# A helical minibinder at the proline-tyrosine loop of a DUF177 protein

A tyrosine that follows a pair of prolines marks this site on a DUF177 domain-containing protein from unclassified Chlamydiota. Its loop offers rings to pack against and backbone groups for hydrogen bonds, with an acidic loop nearby. Every structure and outcome here is a computational prediction, not a measurement.

Target sequence: MKQVFKIYIDQIHDGKTLSFDKYLSKEDFEIEDEENLIFEKPFHLKLKAYLADDLIIINYDVNFYVKIHCSICNELTEIEHDLKNQYFTKEVSSISLCFNPLEEIKSSCLIEIPPYVECKNNCPSREDIKKYFKKEDNKHFPFSKIEE

Starting binder, 93 residues: GLEEIFEEYAEKVEERYGPEAAEIVFENDDPEEAIESYSPEDKEKLAQAVLLVQGEGDEGRDFYENIEDKEDKLRFWRFMRRVQRLLYQLRKQ

Structure prediction before any mutation:
């Protein structure tokens, strides 16, 4: 059943804070598995909603797991994502009665999943070569390409 | 922006692997169906085109990490997932 999770404006007026601590399924978020991206475990959502001036503030933590295939060996690996102190806002004027916060939260969860991974701790090349790592990768030198 | 990056990738794939490969990687509505009749040689050629996008995906991953607009970031994420689904199907035996 869709629209199970709604926040009503009347729940947050006059200084009230709405709080949720719930386990939700991928179906609640309208997420479908792919053969190489699988959500087997529930999402743990902790959410607070309140008004600040003309804005609705939604502050949340969400924890979830995803199985994603390794781009190198094609085996599934499970990754935990623990998003803390996330938030978004909605203008009160854009809401007539209620709204469902899960679509915005879904988007935040999805974009935190690396679009591709390379396997396991003992195959770190792609995962470790991201621009922030100091260890040497398969390139072996700092030169830009000179094959002009 | 994002459209320019997609165009650049598509041009590289088309130039190196042909217009059919570029269409399958970037535009086809059902690329898994489109590749079902491919010979092993044609699947390998397409896999190389997909891997080229992954190679540019390291630079695209840097680009992705710096996208501030959430809708654009989700759109790029979905594109990269499409590339990964194609690769998965091509290597599935």
């Amino acid at each position: 059943m869709k629209q199970v999770f709604k926040i009503y404006i009347d729940q947050i007026h006059d200084g009230k804070t709405l709080s949720f601590d719930k386990y939700l399924s991928k179906e609640d978020f309208e997420i479908e598995d792919e053969e190489n991206l699988i959500f087997e475990k529930p999402f743990h959502l902790k959410l607070k909603a309140y008004l600040a001036d003309d804005l609705i503030i939604i502050n949340y933590d969400v924890n979830f797991y995803v199985k994603i295939h390794c781009s190198i060996c094609n085996e599934l690996t499970e990754i935990e994502h623990d998003l803390k102190n996330q938030y978004f806002t909605k203008e009160v004027s854009s809401i007539s009665l209620c709204f469902n916060p899960l679509e915005e939260i879904k988007s935040s969860c999805l974009i935190e999943i690396p679009p591709y991974v390379e396997c396991k701790n003992n195959c770190p090349s792609r995962e470790d070569i991201k621009k922030y790592f100091k260890k040497e990768d398969n390139k072996h030198f700092p030169f830009s390409k000179i094959e002009e | 922006g994002l459209e320019e990056i997609f165009e650049e990738y598509a041009e590289k794939v088309e130039e190196r692997y042909g217009p059919e490969a570029a269409e399958i990687v970037f535009e086809n509505d059902d690329p898994e169906e489109a590749i079902e009749s491919y010979s092993p040689e044609d699947k390998e050629k397409l896999a190389q085109a997909v891997l080229l996008v992954q190679g540019e995906g390291d630079e695209g991953r840097d680009f992705y990490e710096n996208i501030e607009d959430k809708e654009d970031k989700l759109r790029f994420w979905r594109f990269m997932r499409r590339v990964q689904r194609l690769l998965y199907q091509l290597r599935k035996q």

The binder's helix 5 runs from the target helix bearing Leu110 and Ile111, past Pro115, to the target's acidic Glu34 and Glu35. Binder helix 4 lies beside target Tyr116. Each variant makes substitutions in the working design, the best binder so far.

## Around the proline loop

The first variant, W77N with R91K, is much less likely to bind, by the model. Binder Trp77 lies against target Leu37, Leu110, Ile113 and Pro115 and hydrogen-bonds to the backbone there, while binder Arg91, farther along helix 5, bonds to the backbone of target Ile72 and Ser71. The variant cannot be placed reliably. Asparagine probably covers too little nonpolar surface, and lysine offers fewer hydrogen-bonding options than arginine.

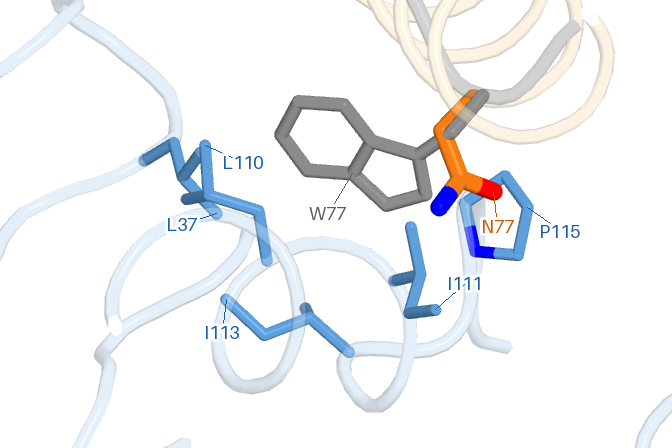
W77N on the earlier pose, with the old side chain gray, the new one orange, and target Leu37, Leu110, Ile111, Ile113 and Pro115 blue. The close-ups each come from a single predicted structure, whose polar contacts are dashed; the description keeps to bonds found in a majority of the models.

Pairing W77I with Y88H also makes predicted binding far less likely. Isoleucine is hydrophobic but lacks tryptophan's broad ring and NH donor. Histidine replaces binder Tyr88, which rests on target Glu35, Asn36, His69 and Asn74 late in helix 5. Again, no trustworthy pose shows the new contacts.

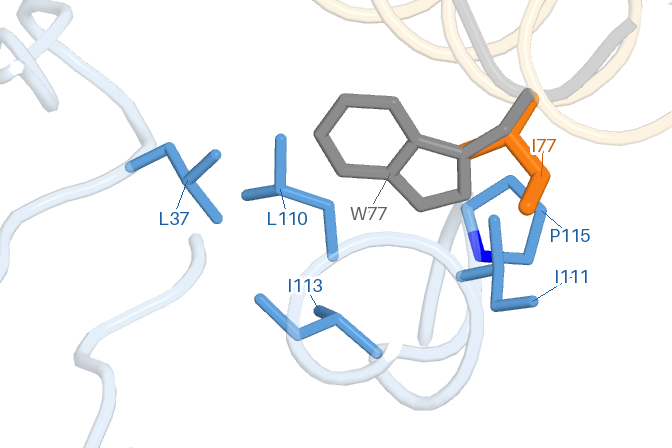
W77I on the earlier pose, among target Leu37, Leu110, Ile113 and Pro115.

With Q54V and W77L, the model finds binding less likely. Binder Val54, on helix 4, meets target Tyr116, which the glutamine only grazed. Binder Leu77 touches target Ile111 and Pro115 but gives up Leu37 and the backbone hydrogen bonds, and the binder shifts. The loss of the indole plausibly outweighs the new packing.

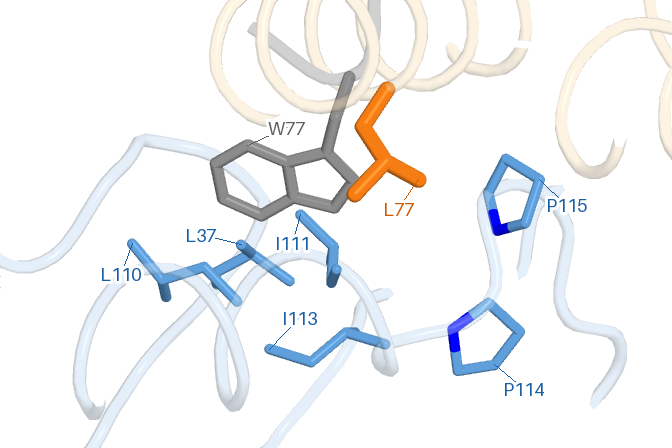
W77L beside target Leu37, Leu110, Ile111 and Pro115.

R61F and D62N, both on helix 4, leave the modelled likelihood of binding about the same. Binder Arg61 touches target Tyr116 and bonds to its backbone, whereas phenylalanine leans on target Pro115, perhaps an even trade. Binder position 62 has no lasting contact either way. The starting sequence remains the working design.

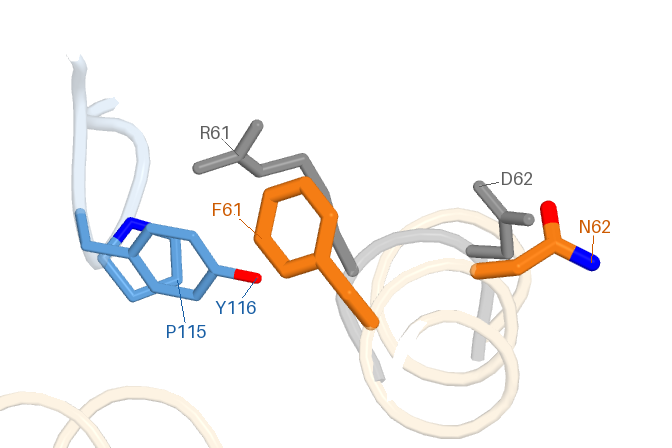
R61F and D62N near target Pro115 and Tyr116, with the old binder laid onto the new pose.

## The target's helices and tail

A variant carrying D58E and K70L is less likely to bind, by the model. Binder Asp58 hydrogen-bonds to target Tyr116 and pairs with Arg126, while the longer glutamate holds neither. On helix 5, binder Lys70 forms a salt bridge with target Glu104 and a hydrogen bond with Ser108; leucine only packs against target Ser107 and Ile111. The pose moves, and the lost polar pairings are a likely cost.

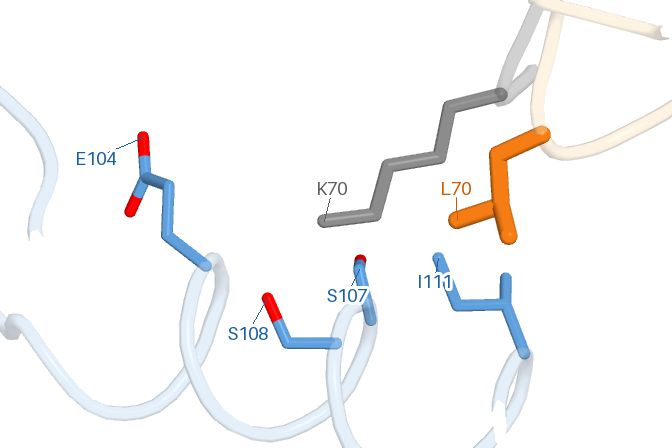
K70L facing target Glu104, Ser107, Ser108 and Ile111.

D62M with R78Q makes no appreciable difference to predicted binding. Binder Arg78 only skims target Leu110, and neither new side chain finds a steady partner. The binder settles differently, bringing its Ile5 and Glu59 against Phe143 and Phe141 in the target's tail, without evident benefit.

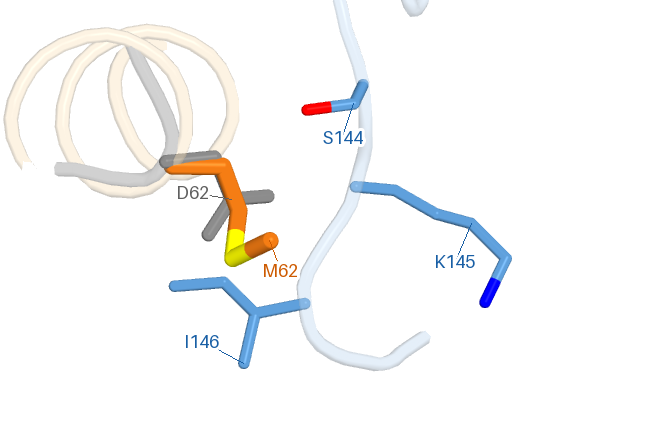
D62M near target Ser144, Lys145 and Ile146, with the old binder laid onto the new pose.

Combining A47K and R78K makes the binder more likely to bind, by the model. Direct contacts explain little: binder Lys47 on helix 4 just brushes target Tyr132, where alanine had no partner, and binder Lys78 holds nothing. The pose changes, however, so that binder Glu44 bonds to target Tyr132 and binder Tyr9 and Leu52 meet target Phe141. The gain may come from this repositioning. Both substitutions enter the working design.

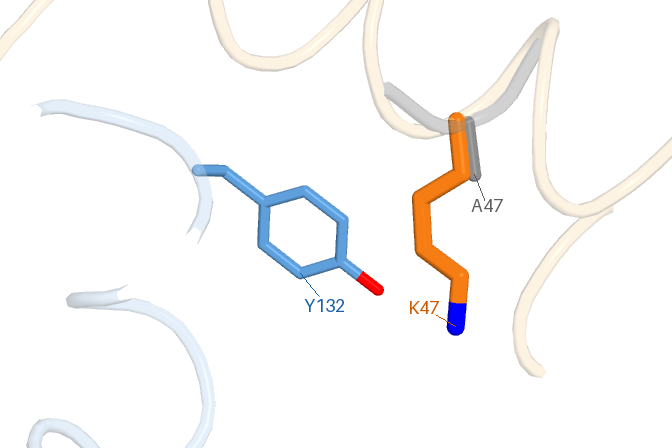
A47K beside target Tyr132, with the old binder laid onto the new pose.

G60H together with K73F is much less likely to bind in the model. Binder Gly60 on helix 4 lies just within reach of target Tyr116 and Phe143, and binder Lys73 on helix 5 rests against target Ile111. Bulky rings might crowd these spots, but there is no dependable pose to confirm it.

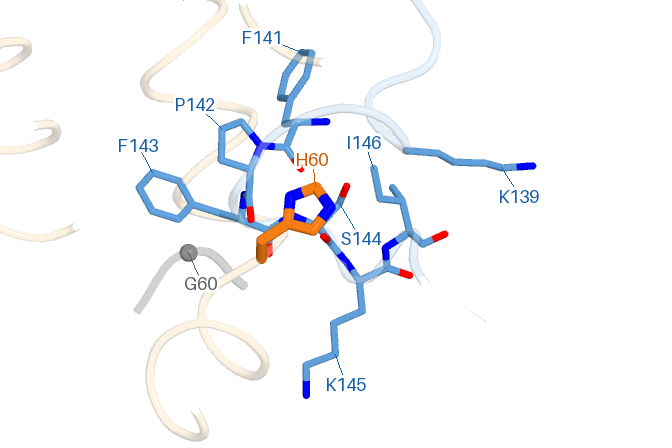
G60H on the earlier pose, near target Phe141, Pro142 and Phe143.

## The acidic loop and the tail's rings

For F63I with Y88R, the computed likelihood of binding falls sharply. Binder Phe63 on helix 4 lies against target Phe143, a contact that isoleucine loses. Binder Arg88 adds a salt bridge to target Glu35 and a hydrogen bond to His69, but drops the tyrosine's packing against target Asn74. Complementary charge apparently cannot make up for removing these aromatic rings, though either loss could dominate.

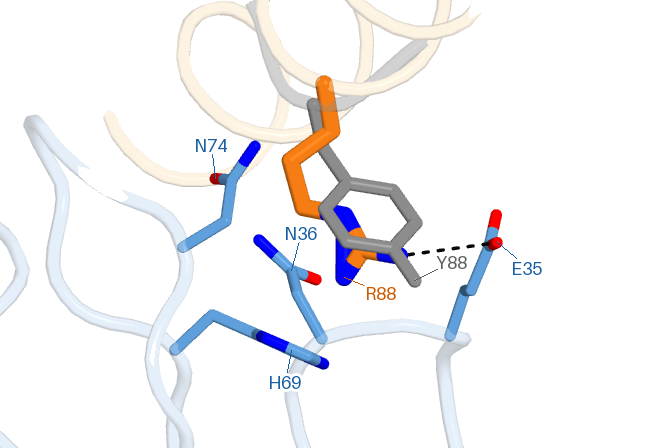
Y88R among target Glu35, Asn36, His69 and Asn74.

On helix 1, I5L and R16K give a variant about as likely to bind as the working design, by the model. Binder position 5 loosens its contact with target Pro142, and position 16 exchanges packing against target Glu136 for a salt bridge with Asp137. This edge seems tolerant of conservative changes, and neither is kept.

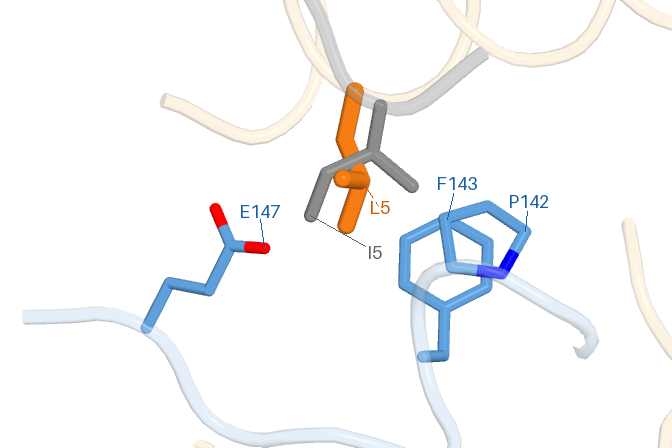
I5L near target Pro142, Phe143 and Glu147.

The model rates G60L plus Q84Y as less likely to bind. Binder Leu60 reaches target Phe143, which glycine hardly met. On helix 5, binder Tyr84 lies against target Ser71 and Tyr116 but lacks the hydrogen bonds to target Ser71 and Asn36 seen with glutamine. Packing against target Phe141 and Phe133 also disappears, so the added bulk may disturb the wider fit.

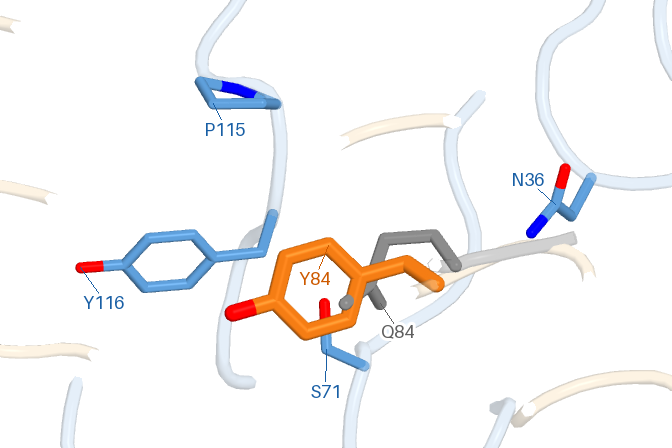
Q84Y with target Asn36, Ser71, Pro115 and Tyr116.

V53K and Y88S leave the binder far less likely to bind, by the model. Binder Val53 on helix 4 has only a glancing contact with target Phe143, and lysine has no steady one. Binder Ser88 scarcely reaches target Glu35, Asn36 and Asn74, and the pose shifts. Serine is probably too short to cover the surface beneath the tyrosine ring.

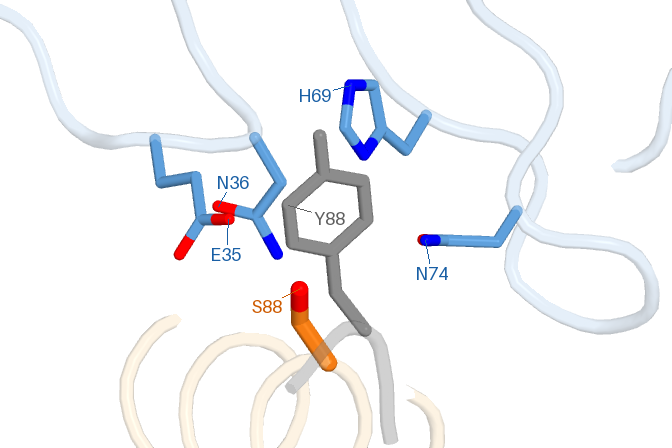
Y88S opposite target Glu35, Asn36, His69 and Asn74.

With Y9W and M80W, predicted binding is essentially unchanged. Binder Trp9 on helix 1 keeps the tyrosine's contacts with target Phe141 and Pro142 and adds Phe143. Binder Trp80 on helix 5 stays against target Pro115 and Tyr116 but loses the methionine's contact with Phe143. The larger rings seem only to redistribute packing and are not carried forward.

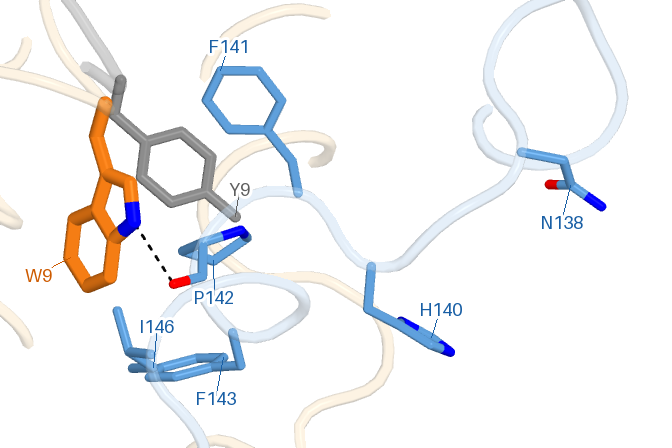
Y9W alongside target Phe141, Pro142 and Phe143.

Introducing Y88L and R91L makes binding much less likely in the model. Binder Leu88 retains only target Asn74 from the tyrosine's partners. Binder Leu91 has no stable contact, whereas arginine bonded to the backbone of target Ser71 and Ile72. A leucine side chain cannot donate such bonds, which suggests that hydrophobicity alone does not suit this polar patch.

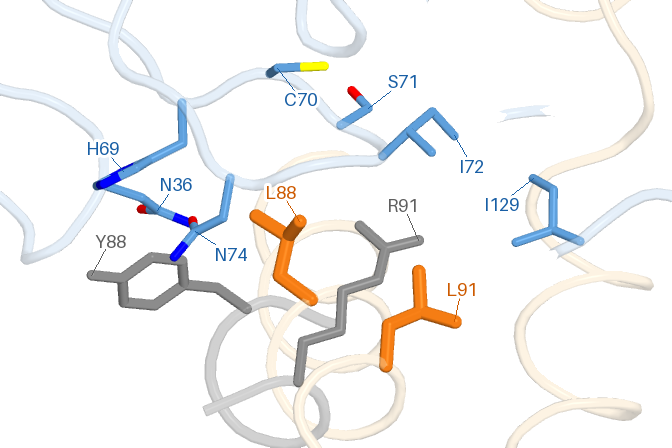
Y88L and R91L near target Asn36, His69, Ser71, Ile72 and Asn74.

## The target's tyrosines and the central patch

L51Y with G57M, both on helix 4, is more likely to bind, by the model. Binder Tyr51 keeps the leucine's contacts with target Tyr132 and Phe133 and extends to Ile129. Binder Met57 lies against target Tyr116, which glycine hardly reached. As the pose adjusts, binder Asp58 regains its hydrogen bond to that tyrosine, though some tail contacts go. Fuller packing at either position could explain the gain, and both substitutions join the working design.

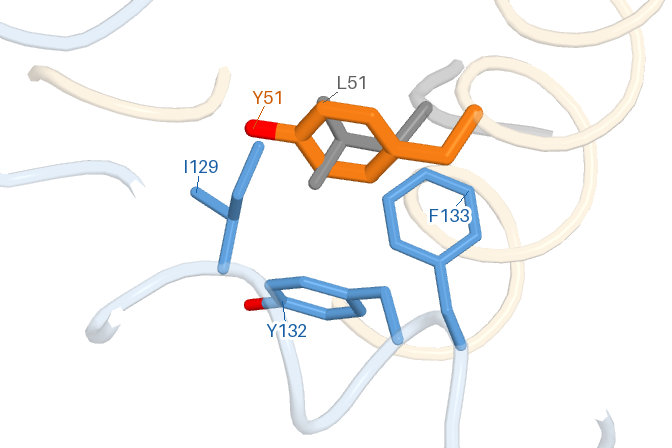
L51Y against target Ile129, Tyr132 and Phe133.

The variant with Y9L and W77L has a far lower predicted likelihood of binding. Binder Leu9 picks up target Pro142, where the tyrosine by now has no steady partner. Binder Leu77 again touches only target Ile111 and Pro115, losing Leu37, Leu110, Ile113 and the backbone bonds as the binder moves. This reinforces the inference that the patch favors an indole.

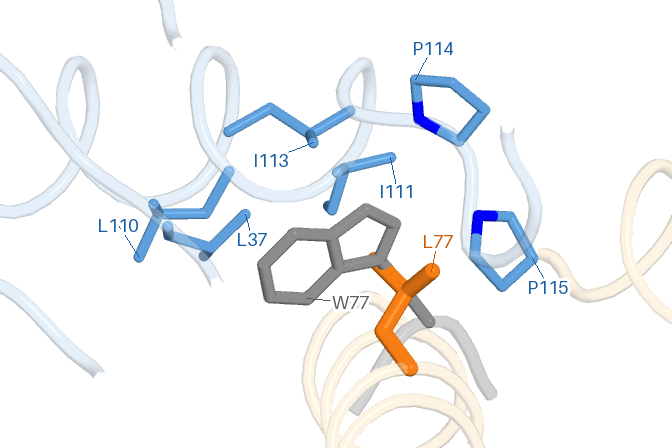
W77L among target Leu37, Leu110, Ile111, Ile113 and Pro115.

After L52I and M57Q, the binder is less likely to bind, by the model. On helix 4, binder Ile52 sits more closely against target Phe141 than leucine did, and helix 1 gains tail contacts too. Binder Gln57, however, only grazes target Tyr116. Methionine's nonpolar cover of that ring may be worth more than the added tail packing.

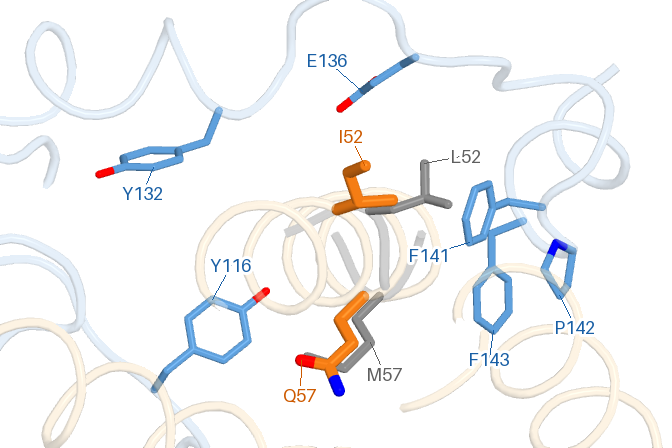
L52I and M57Q with target Tyr116, Tyr132, Phe141 and Phe143.

M57V combined with R81Y makes modelled binding much less likely. The short binder Val57 loses target Tyr116. On helix 5, binder Arg81 forms a salt bridge with target Glu34 and hydrogen-bonds to Asn36 and the Pro115 backbone; tyrosine merely rests against target Asn36 and Leu37. The pose shifts, plausibly because the arginine no longer ties the acidic and proline loops together, although both substitutions may contribute.

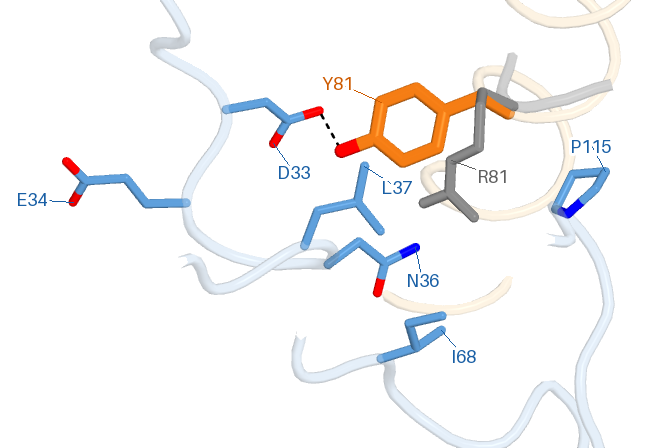
R81Y near target Glu34, Asn36, Leu37 and Pro115.

## The whole interface

The best design overall carries A47K, L51Y, G57M and R78K, and by the model it is more likely to bind than the starting binder.

Final sequence: GLEEIFEEYAEKVEERYGPEAAEIVFENDDPEEAIESYSPEDKEKLKQAVYLVQGEMDEGRDFYENIEDKEDKLRFWKFMRRVQRLLYQLRKQ

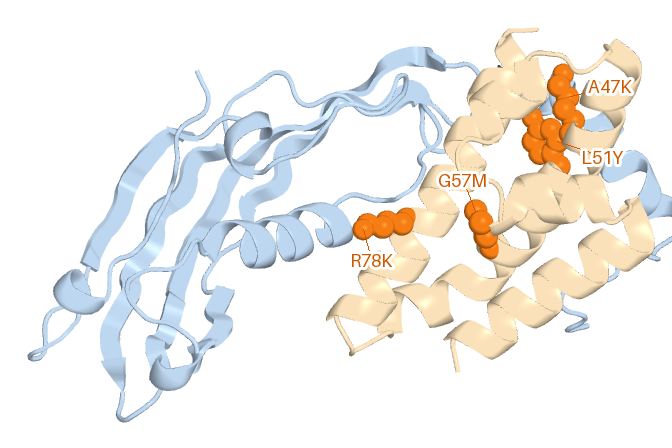
The final complex, with the target pale blue, the binder pale orange and side chains that differ from the start as orange spheres.

The predictions favor an interface carried by binder helix 5, although substitutions come in pairs and each residue's role is therefore inferred. Binder position 77 suits tryptophan, which combines broad packing around target Leu37, Leu110 and Pro115 with hydrogen bonding to the backbone. Binder position 81 suits arginine, reaching target Glu34 and Asn36, and binder position 88 suits a tyrosine ring across target Glu35, Asn36 and Asn74. Around them, the binder's Asp58, Lys70, Gln84 and Arg91 supply hydrogen bonds or charge pairs worth preserving.

On binder helix 4, the predictions favor an aromatic residue at 51 against target Ile129, Tyr132 and Phe133, together with a long, flexible nonpolar side chain at binder position 57 against target Tyr116. The binder lysines at 47 and 78 are favored as a pair, perhaps through their effect on the pose.

The predictions disfavor variants that shrink binder Trp77, replace binder Tyr88, trade the polar anchors for leucine or tyrosine, or add bulk at binder Gly60. Extra contacts with the target's tail bring no consistent predicted gain and are a poor exchange for packing and hydrogen bonds around the proline loop.